# Reading side-chain swaps in a minibinder for a CENP-V/GFA protein

The starting design is a 72-residue minibinder that lays a long loop and its third helix against a CENP-V/GFA domain-containing protein from Pseudomonadota. Nothing here is measured: all structures and binding effects are computational predictions.

Target sequence: MAPQSVKHQGGCLCGEVRFDAIGYPRAVFHCHCASCRRHTAAAVATFAVFPTAPEKFRWSGRAQPGRYQSSPGVTRSFCRRCGTPLAYQALKYPGEIHLNIGAFDHPEALVPTAHFFTAERIPWFDTADSLPRHLHDTAGPVPEEKWGGDEA

Starting binder: QSFSANYSPAELAEARRLRRLYPNAPGGDHHGRDRTEPKELTDEEADRQDLLNQIIADMYEYAAKHGLTDPQ

Predicted starting complex, target first:
């Protein structure tokens, strides 16, 4: 009997901001867009996506992350003490947190499946894989559905 | 009982407004336009954004469980 609830842990360089992410990620991907490259100061940013429901995700360290609104409806999280870029959240992806793969204690289990925004890729940087490459965002979105709110 | 018992009417109204302003999009899009007035959020602003994000997520989850298709 083995419920396969895997616990992933990670945090910033200095240890002040930590997180727990429970279960399998919804997605793991490389993002080449300029905003992600600037926030992480890296040639590409790699994310693992988890639900934000309290039983699936929590900030578990001594400090909360700083939150930077980089554009309307988008928040990028970082450690106020050491600067580590930690996460991306957006209102158009409600209930999700996109965690920078480099912040996980054991990132080897979080294997990317795609590249996004390769139209913005630095021309001298690529990876040695055959994963799907999307010029812009994606082929695998949350379905667009109309929503009835509180009418029930 | 609905999930609306967990949130104030003002919170629900703002969440509905934000859901209409930022509808679900094809996934993976981290690209944002840098023209906005970017800023570090206060802890209070960030907590409120997190709350509204969760309310919107709950609205979509509720609709999916109950076969609802139209926001009102």
């Amino acid at each position: 009997m083995a419920p396969q609830s895997v616990k992933h842990q990670g945090g910033c360089l200095c240890g002040e901001v930590r997180f727990d992410a429970i279960g399998y990620p919804r997605a793991v991907f490389h993002c080449h867009c300029a905003s992600c490259r600037r926030h992480t100061a890296a040639a590409v940013a790699t994310f693992a996506v988890f639900p934000t429901a309290p039983e699936k995700f929590r900030w578990s360290g001594r400090a909360q992350p700083g939150r930077y609104q980089s554009s309307p409806g988008v928040t990028r999280s970082f450690c106020r003490r050491c600067g580590t870029p930690l996460a991306y959240q957006a209102l158009k992806y409600p209930g999700e947190i996109h965690l920078n793969i480099g912040a996980f204690d054991h990132p080897e289990a979080l294997v990317p499946t795609a590249h996004f925004f390769t139209a913005e890729r630095i021309p001298w940087f690529d990876t040695a894989d055959s994963l799907p490459r999307h010029l812009h965002d994606t082929a695998g979105p949350v379905p667009e559905e109309k929503w009835g709110g509180d009418e029930a | 009982q609905s999930f609306s018992a967990n949130y104030s009417p003002a919170e629900l109204a703002e969440a509905r407004r934000l859901r209409r302003l930022y509808p679900n999009a094809p996934g993976g899009d981290h690209h944002g336009r840098d023209r906005t007035e970017p800023k570090e959020l206060t802890d209070e602003e960030a907590d409120r954004q997190d709350l509204l994000n969760q309310i919107i997520a709950d609205m979509y989850e509720y609709a999916a469980k109950h076969g609802l298709t139209d926001p009102q």

In the binder's loop, His30 nestles among target Phe29, Cys31, Cys36, Phe47, Tyr88 and His98, while Lys39 and Leu41 pair backbones with a target strand. The helix covers target Pro94. Below, residues belong to the binder unless assigned to the target.

## L18Y+A25G

Leu18 rests against target Leu91, and Ala25 grazes target Lys92 and Tyr93. Is binding tighter, looser or the same with L18Y+A25G?

Prediction: Looser than the start. Tyr18 keeps the contact, but the binder shifts and Tyr22 leaves target Gly73 and Leu91. Either added bulk or a floppier loop could be responsible.

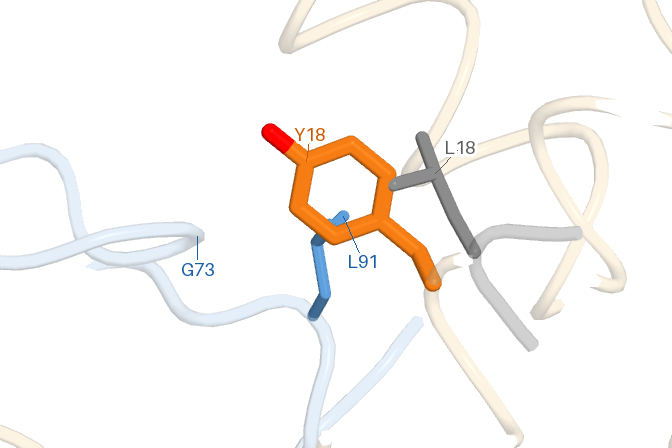
L18Y beside target Gly73 and Leu91, with the old side chain gray, the new one orange and target residues blue. These views use one predicted model apiece and draw its polar contacts as dashes; only those that persist from model to model count as bonds in the text.

## L41H

Leu41 hydrogen-bonds backbone to backbone with target Arg67 and lies against target Arg67 and Gln69. Does L41H affect binding at all?

Prediction: Yes, it weakens it. No reliable placement emerges, so new contacts are unknown. Leucine may cover this strand better than a polar ring can.

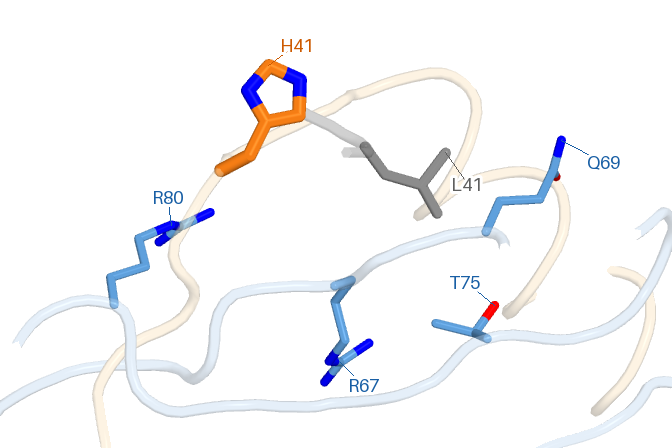
L41H laid onto the earlier design's pose, with target Arg67, Gln69, Thr75 and Arg80.

## N53T+Q54T

On the third helix, Asn53 hydrogen-bonds to the backbone of target Ala90 and Gly95, and Gln54 bonds to target Thr52. How does affinity change with two threonines?

Prediction: Affinity falls. The bound arrangement is uncertain, though short, branched threonine plausibly fails to reach one or both sets of partners.

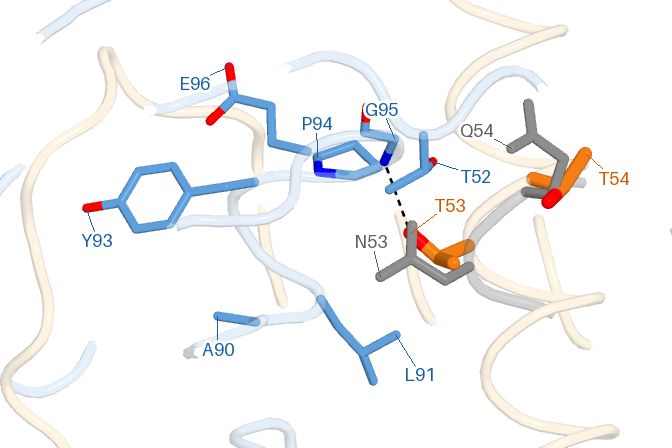
N53T+Q54T with target Thr52, Ala90, Leu91, Pro94 and Gly95.

## N24D+G32K

In the loop, Asn24 brushes target Lys92 and Pro94, and Gly32 skims target Ser35 and Ser71. Does N24D+G32K help, hurt or do neither?

Prediction: It hurts. Without a dependable model of the complex, contacts cannot explain the loss or assign it to either new charge.

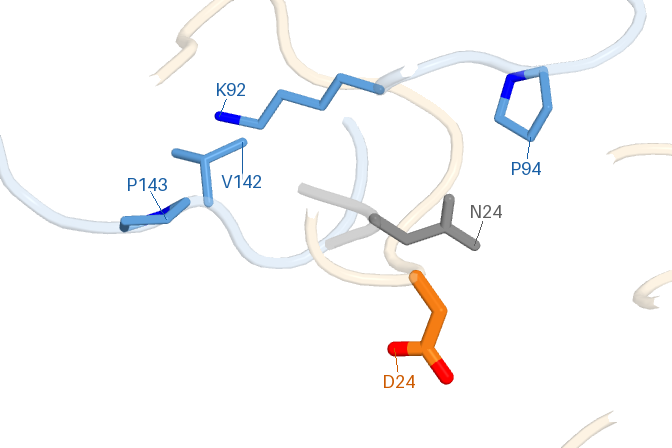
N24D with target Lys92, Pro94, Val142 and Pro143.

## G27D

Loop residue Gly27 makes only glancing contact with target Tyr93, Asp137 and Val142. What is the verdict on G27D: tighter, looser or the same?

Prediction: Tighter, and this design becomes the running best. Asp27 forms a salt bridge with target Lys92, while Ala25 and Asp34 gain backbone hydrogen bonds to target Lys92 and Ser71, respectively. These gains apparently outweigh the like charge of nearby target Asp137.

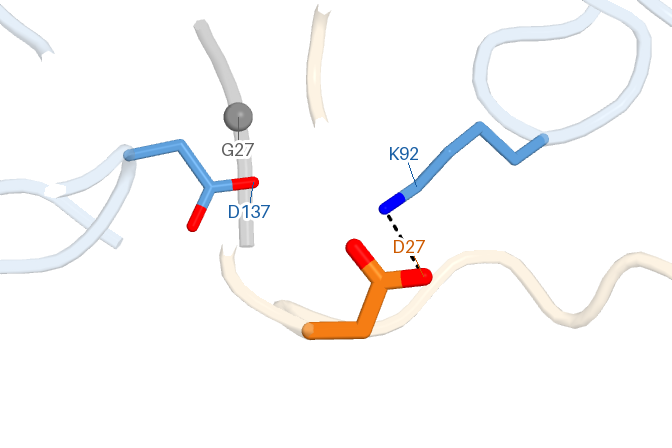
G27D with target Lys92 and Asp137, the old binder laid onto the new pose.

## E37G

Glu37, in the loop, only just reaches target Gln69. Does E37G do anything to binding?

Prediction: Yes, it weakens it. Gly37 has no lasting target contact, and Asp27's salt bridge disappears, despite some new packing elsewhere. Glycine's flexibility may unsettle the loop.

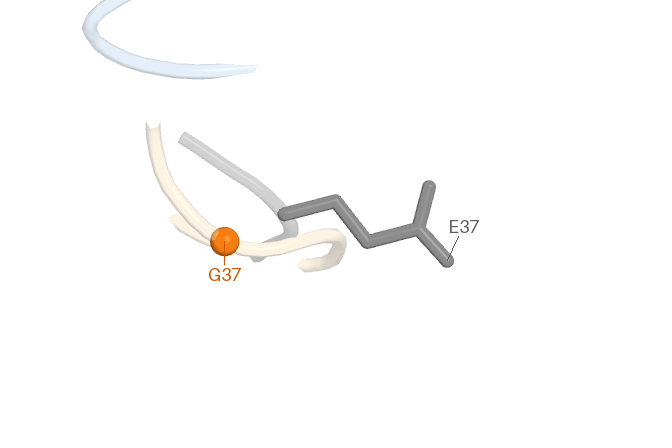
E37G, with no target residue close enough to draw.

## D34M+P38I

Asp34 touches target Pro72 and makes a backbone hydrogen bond to target Ser71. Further along the loop, Pro38 leans on target Tyr68. What happens to affinity with D34M+P38I?

Prediction: It falls sharply. Ile38 meets target Tyr68 and Ser70, but Met34 merely grazes target Ser71. Asn24, Ala25 and Asp27 all lose bonds to target Lys92, suggesting a disturbance that spreads along the loop.

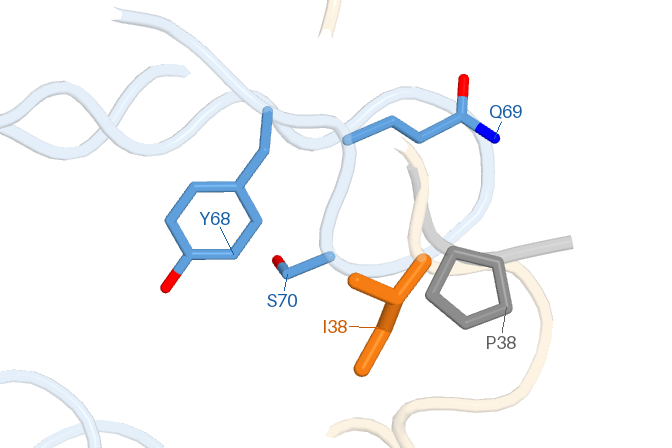
P38I with target Tyr68, Gln69 and Ser70.

## R33P+E40I

Loop residues Arg33 and Glu40 form salt bridges with target Glu120 and Arg80, respectively. Is R33P+E40I helpful, harmful or neutral?

Prediction: Very harmful. Ile40 lies against target Tyr68 and Phe78, while Pro33 hardly reaches target Ser35 and Ser71. Both bridges vanish, along with several bonds to target Lys92. Lost charge pairing and proline's constrained backbone may both contribute.

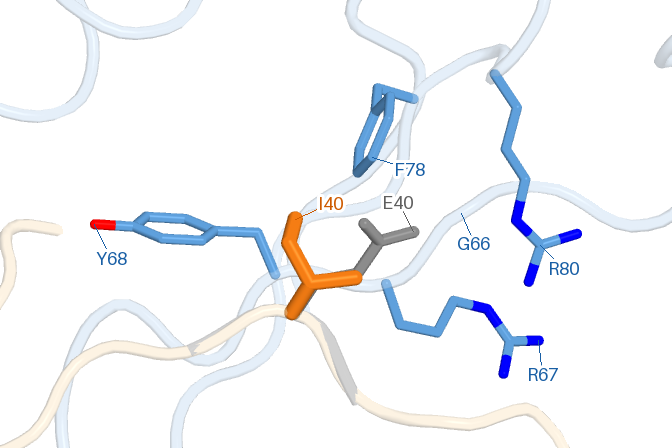
E40I with target Arg67, Tyr68, Phe78 and Arg80.

## N24S

In the running best, Asn24 hydrogen-bonds to the backbone of target Lys92. Does N24S leave binding tighter, looser or unchanged?

Prediction: Looser. Serine only brushes that lysine, probably being too short to keep the bond. Ala25 settles against target Lys92 and Tyr93, but Asp27 loses its salt bridge.

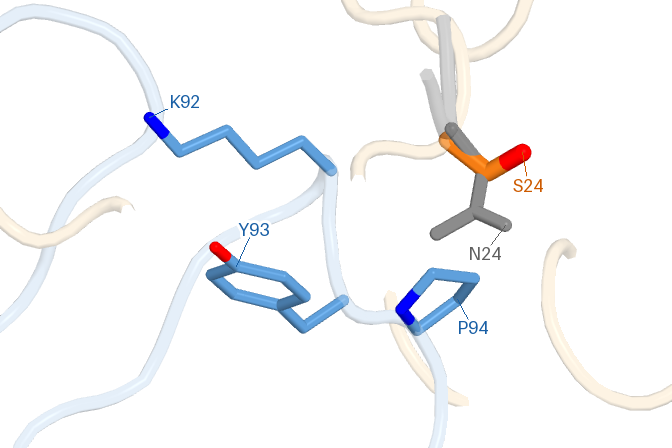
N24S with target Lys92, Tyr93 and Pro94.

## L18F+R33L

Leu18, on the second helix, touches target Leu91, and Arg33 pairs with target Glu120. Does L18F+R33L alter binding?

Prediction: Yes, it weakens it greatly. The binder cannot be placed with confidence. Leucine's inability to form the salt bridge is a plausible cause, although the larger ring at position 18 may share the blame.

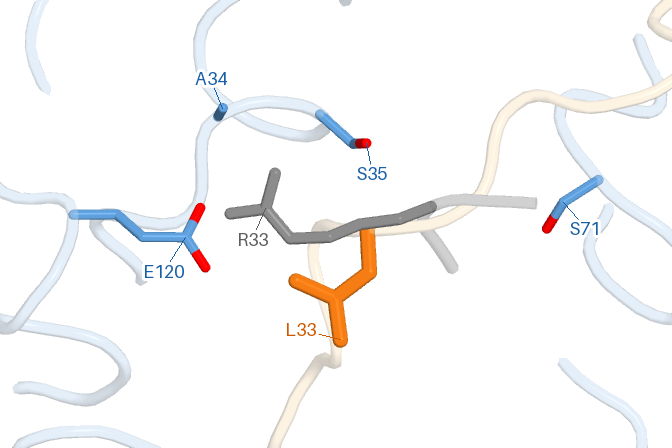
R33L with target Ala34, Ser35, Ser71 and Glu120.

## P38A+K39R

Pro38 contacts target Tyr68, and Lys39 pairs backbones with target Gln69. How does affinity respond to P38A+K39R?

Prediction: It rises, and both swaps join G27D in the running best. Ala38 sits against target Ser70, and Arg39 keeps the backbone bond. Arg35 and Glu40 gain contacts with target Ser70 and Phe78, respectively, while some others lapse. A small, less constrained residue at 38 may ease the fit along the strand, but neither swap is tested alone.

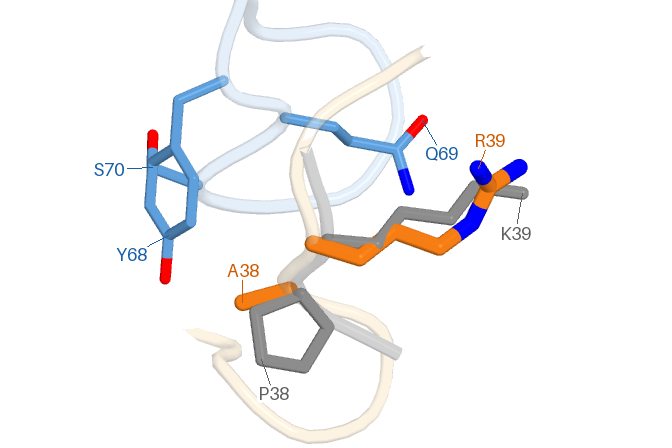
P38A+K39R with target Tyr68, Gln69 and Ser70.

## H30M+N53I

In the current model, His30 touches target Cys31. Asn53 bonds to the backbone of target Ala90 and Gly95 and contacts target Leu91 and Pro94. Does H30M+N53I help, hurt or make no difference?

Prediction: It hurts badly. Met30 lies against target Tyr93 and Phe117 instead, and Ile53 keeps the packing without the hydrogen bonds. Hydrophobic contact seems a poor substitute for polar groups at one or both sites.

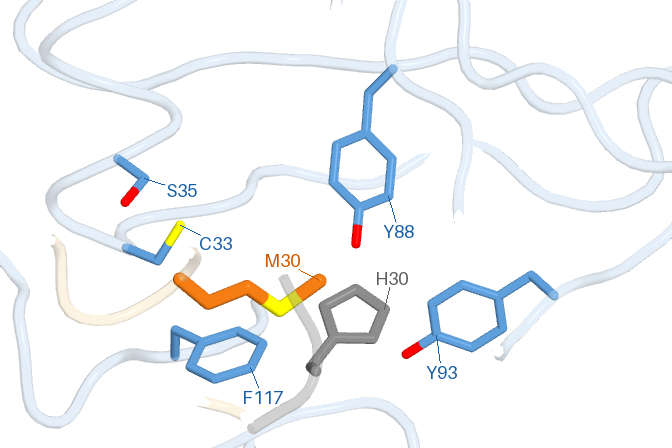
H30M with target Cys33, Ser35, Tyr88, Tyr93 and Phe117, the old binder laid onto the new pose.

## R33D

Arg33 still pairs with target Glu120. With its charge reversed by R33D, is binding tighter, looser or the same?

Prediction: Looser. Asp33 finds hydrogen bonds to target Ser35 and Ser70 and a salt bridge to target Arg76. However, the original bridge goes, as does Gly32's backbone bond to target Ser35. The arrangement arginine supports appears worth more than the new contacts.

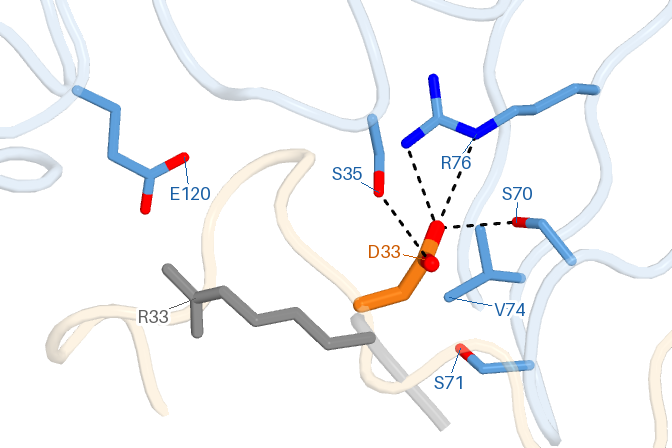
R33D with target Ser35, Ser70, Ser71, Arg76 and Glu120.

## P23M+I56L

Pro23 in the loop skims target Lys92, and Ile56 on the helix rests on target Pro94. Does P23M+I56L have any effect on binding?

Prediction: Yes, it weakens it. Met23 stays peripheral, and Leu56 adds contact with target Leu91. Asp47 loses a salt bridge to target Arg67 and Asn53 its bond to target Ala90, so the helix may sit less well.

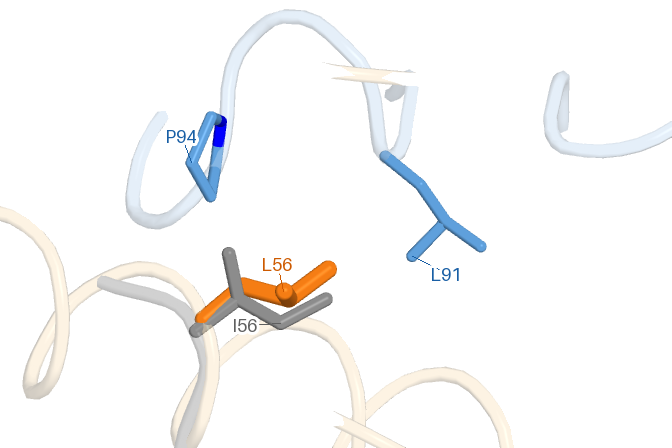
I56L with target Leu91 and Pro94.

## H31V+E40R

His31 touches target Cys33, while Glu40 contacts target Phe78 and pairs with target Arg80. Which way does affinity move with H31V+E40R?

Prediction: It rises, making this the running best. Val31 fits against target Cys33 and Phe117 and makes a backbone hydrogen bond to target Ser35. Arg40 stays on target Phe78 but now faces a like charge in target Arg80. Valine's compact hydrophobic fit may outweigh that repulsion, though the swaps' contributions cannot be separated.

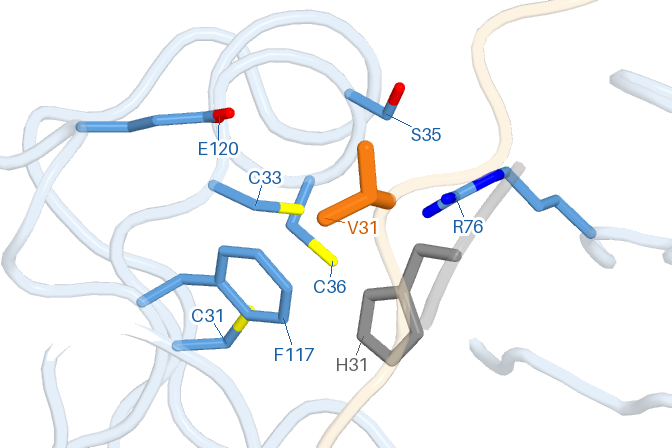
H31V with target Cys33, Ser35, Phe117 and Glu120.

## P23Y+H30L

Pro23 grazes target Lys92. His30 occupies the same aromatic and cysteine-lined pocket as at the start, hydrogen-bonding to target His98 and, through the backbone, to target Arg76. How does P23Y+H30L rate: helpful, harmful or neutral?

Prediction: Very harmful. Tyr23 remains marginal, the binder shifts, and Leu30 leaves the pocket, only brushing target Ser71. Losing histidine's flat, hydrogen-bonding ring is the likelier cause, consistent with methionine also sitting elsewhere.

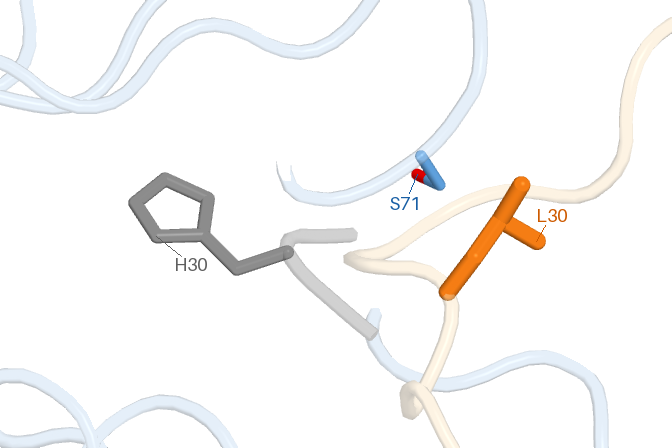
H30L with target Ser71, the old binder laid onto the new pose.

## What this target wants from a binder

The best design overall carries G27D+H31V+P38A+K39R+E40R. It is predicted to bind far better than the start, with a confidently modelled interface.

Final binder: QSFSANYSPAELAEARRLRRLYPNAPDGDHVGRDRTEARRLTDEEADRQDLLNQIIADMYEYAAKHGLTDPQ

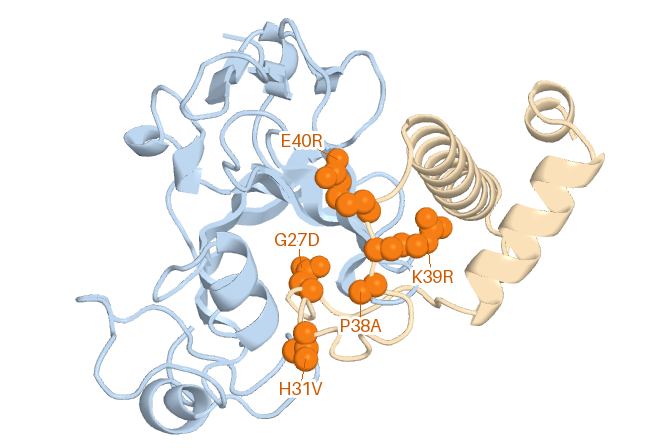
The whole final complex, with the target pale blue, the binder pale orange and side chains that differ from the start as orange spheres.

The predictions favor a loop centered on histidine at 30, filling the pocket around target His98, with arginine at 33 for target Glu120. They also favor asparagine at 24 and aspartates at 27 and 29. In the final model, Asp29 holds the salt bridge to target Lys92, while Asp27 makes backbone bonds with target Thr138. Compact valine at 31 and alanine at 38 are favored, each tested only alongside an arginine swap.

The backbone at 39 and 41 pairs with the target strand, with leucine preferred to histidine at 41. On the helix, Asp43 and Asp50 meet target arginines, Asn53 and Gln54 supply hydrogen bonds, and Ile56, Ala57 and Tyr60 give hydrophobic cover to target Pro94.

The predictions argue against replacing Arg33, shortening Asn24 or placing glycine at 37. On the evidence of paired swaps only, they also disfavor aliphatic residues at 30, aromatics at 18 and branched threonine or isoleucine at 53.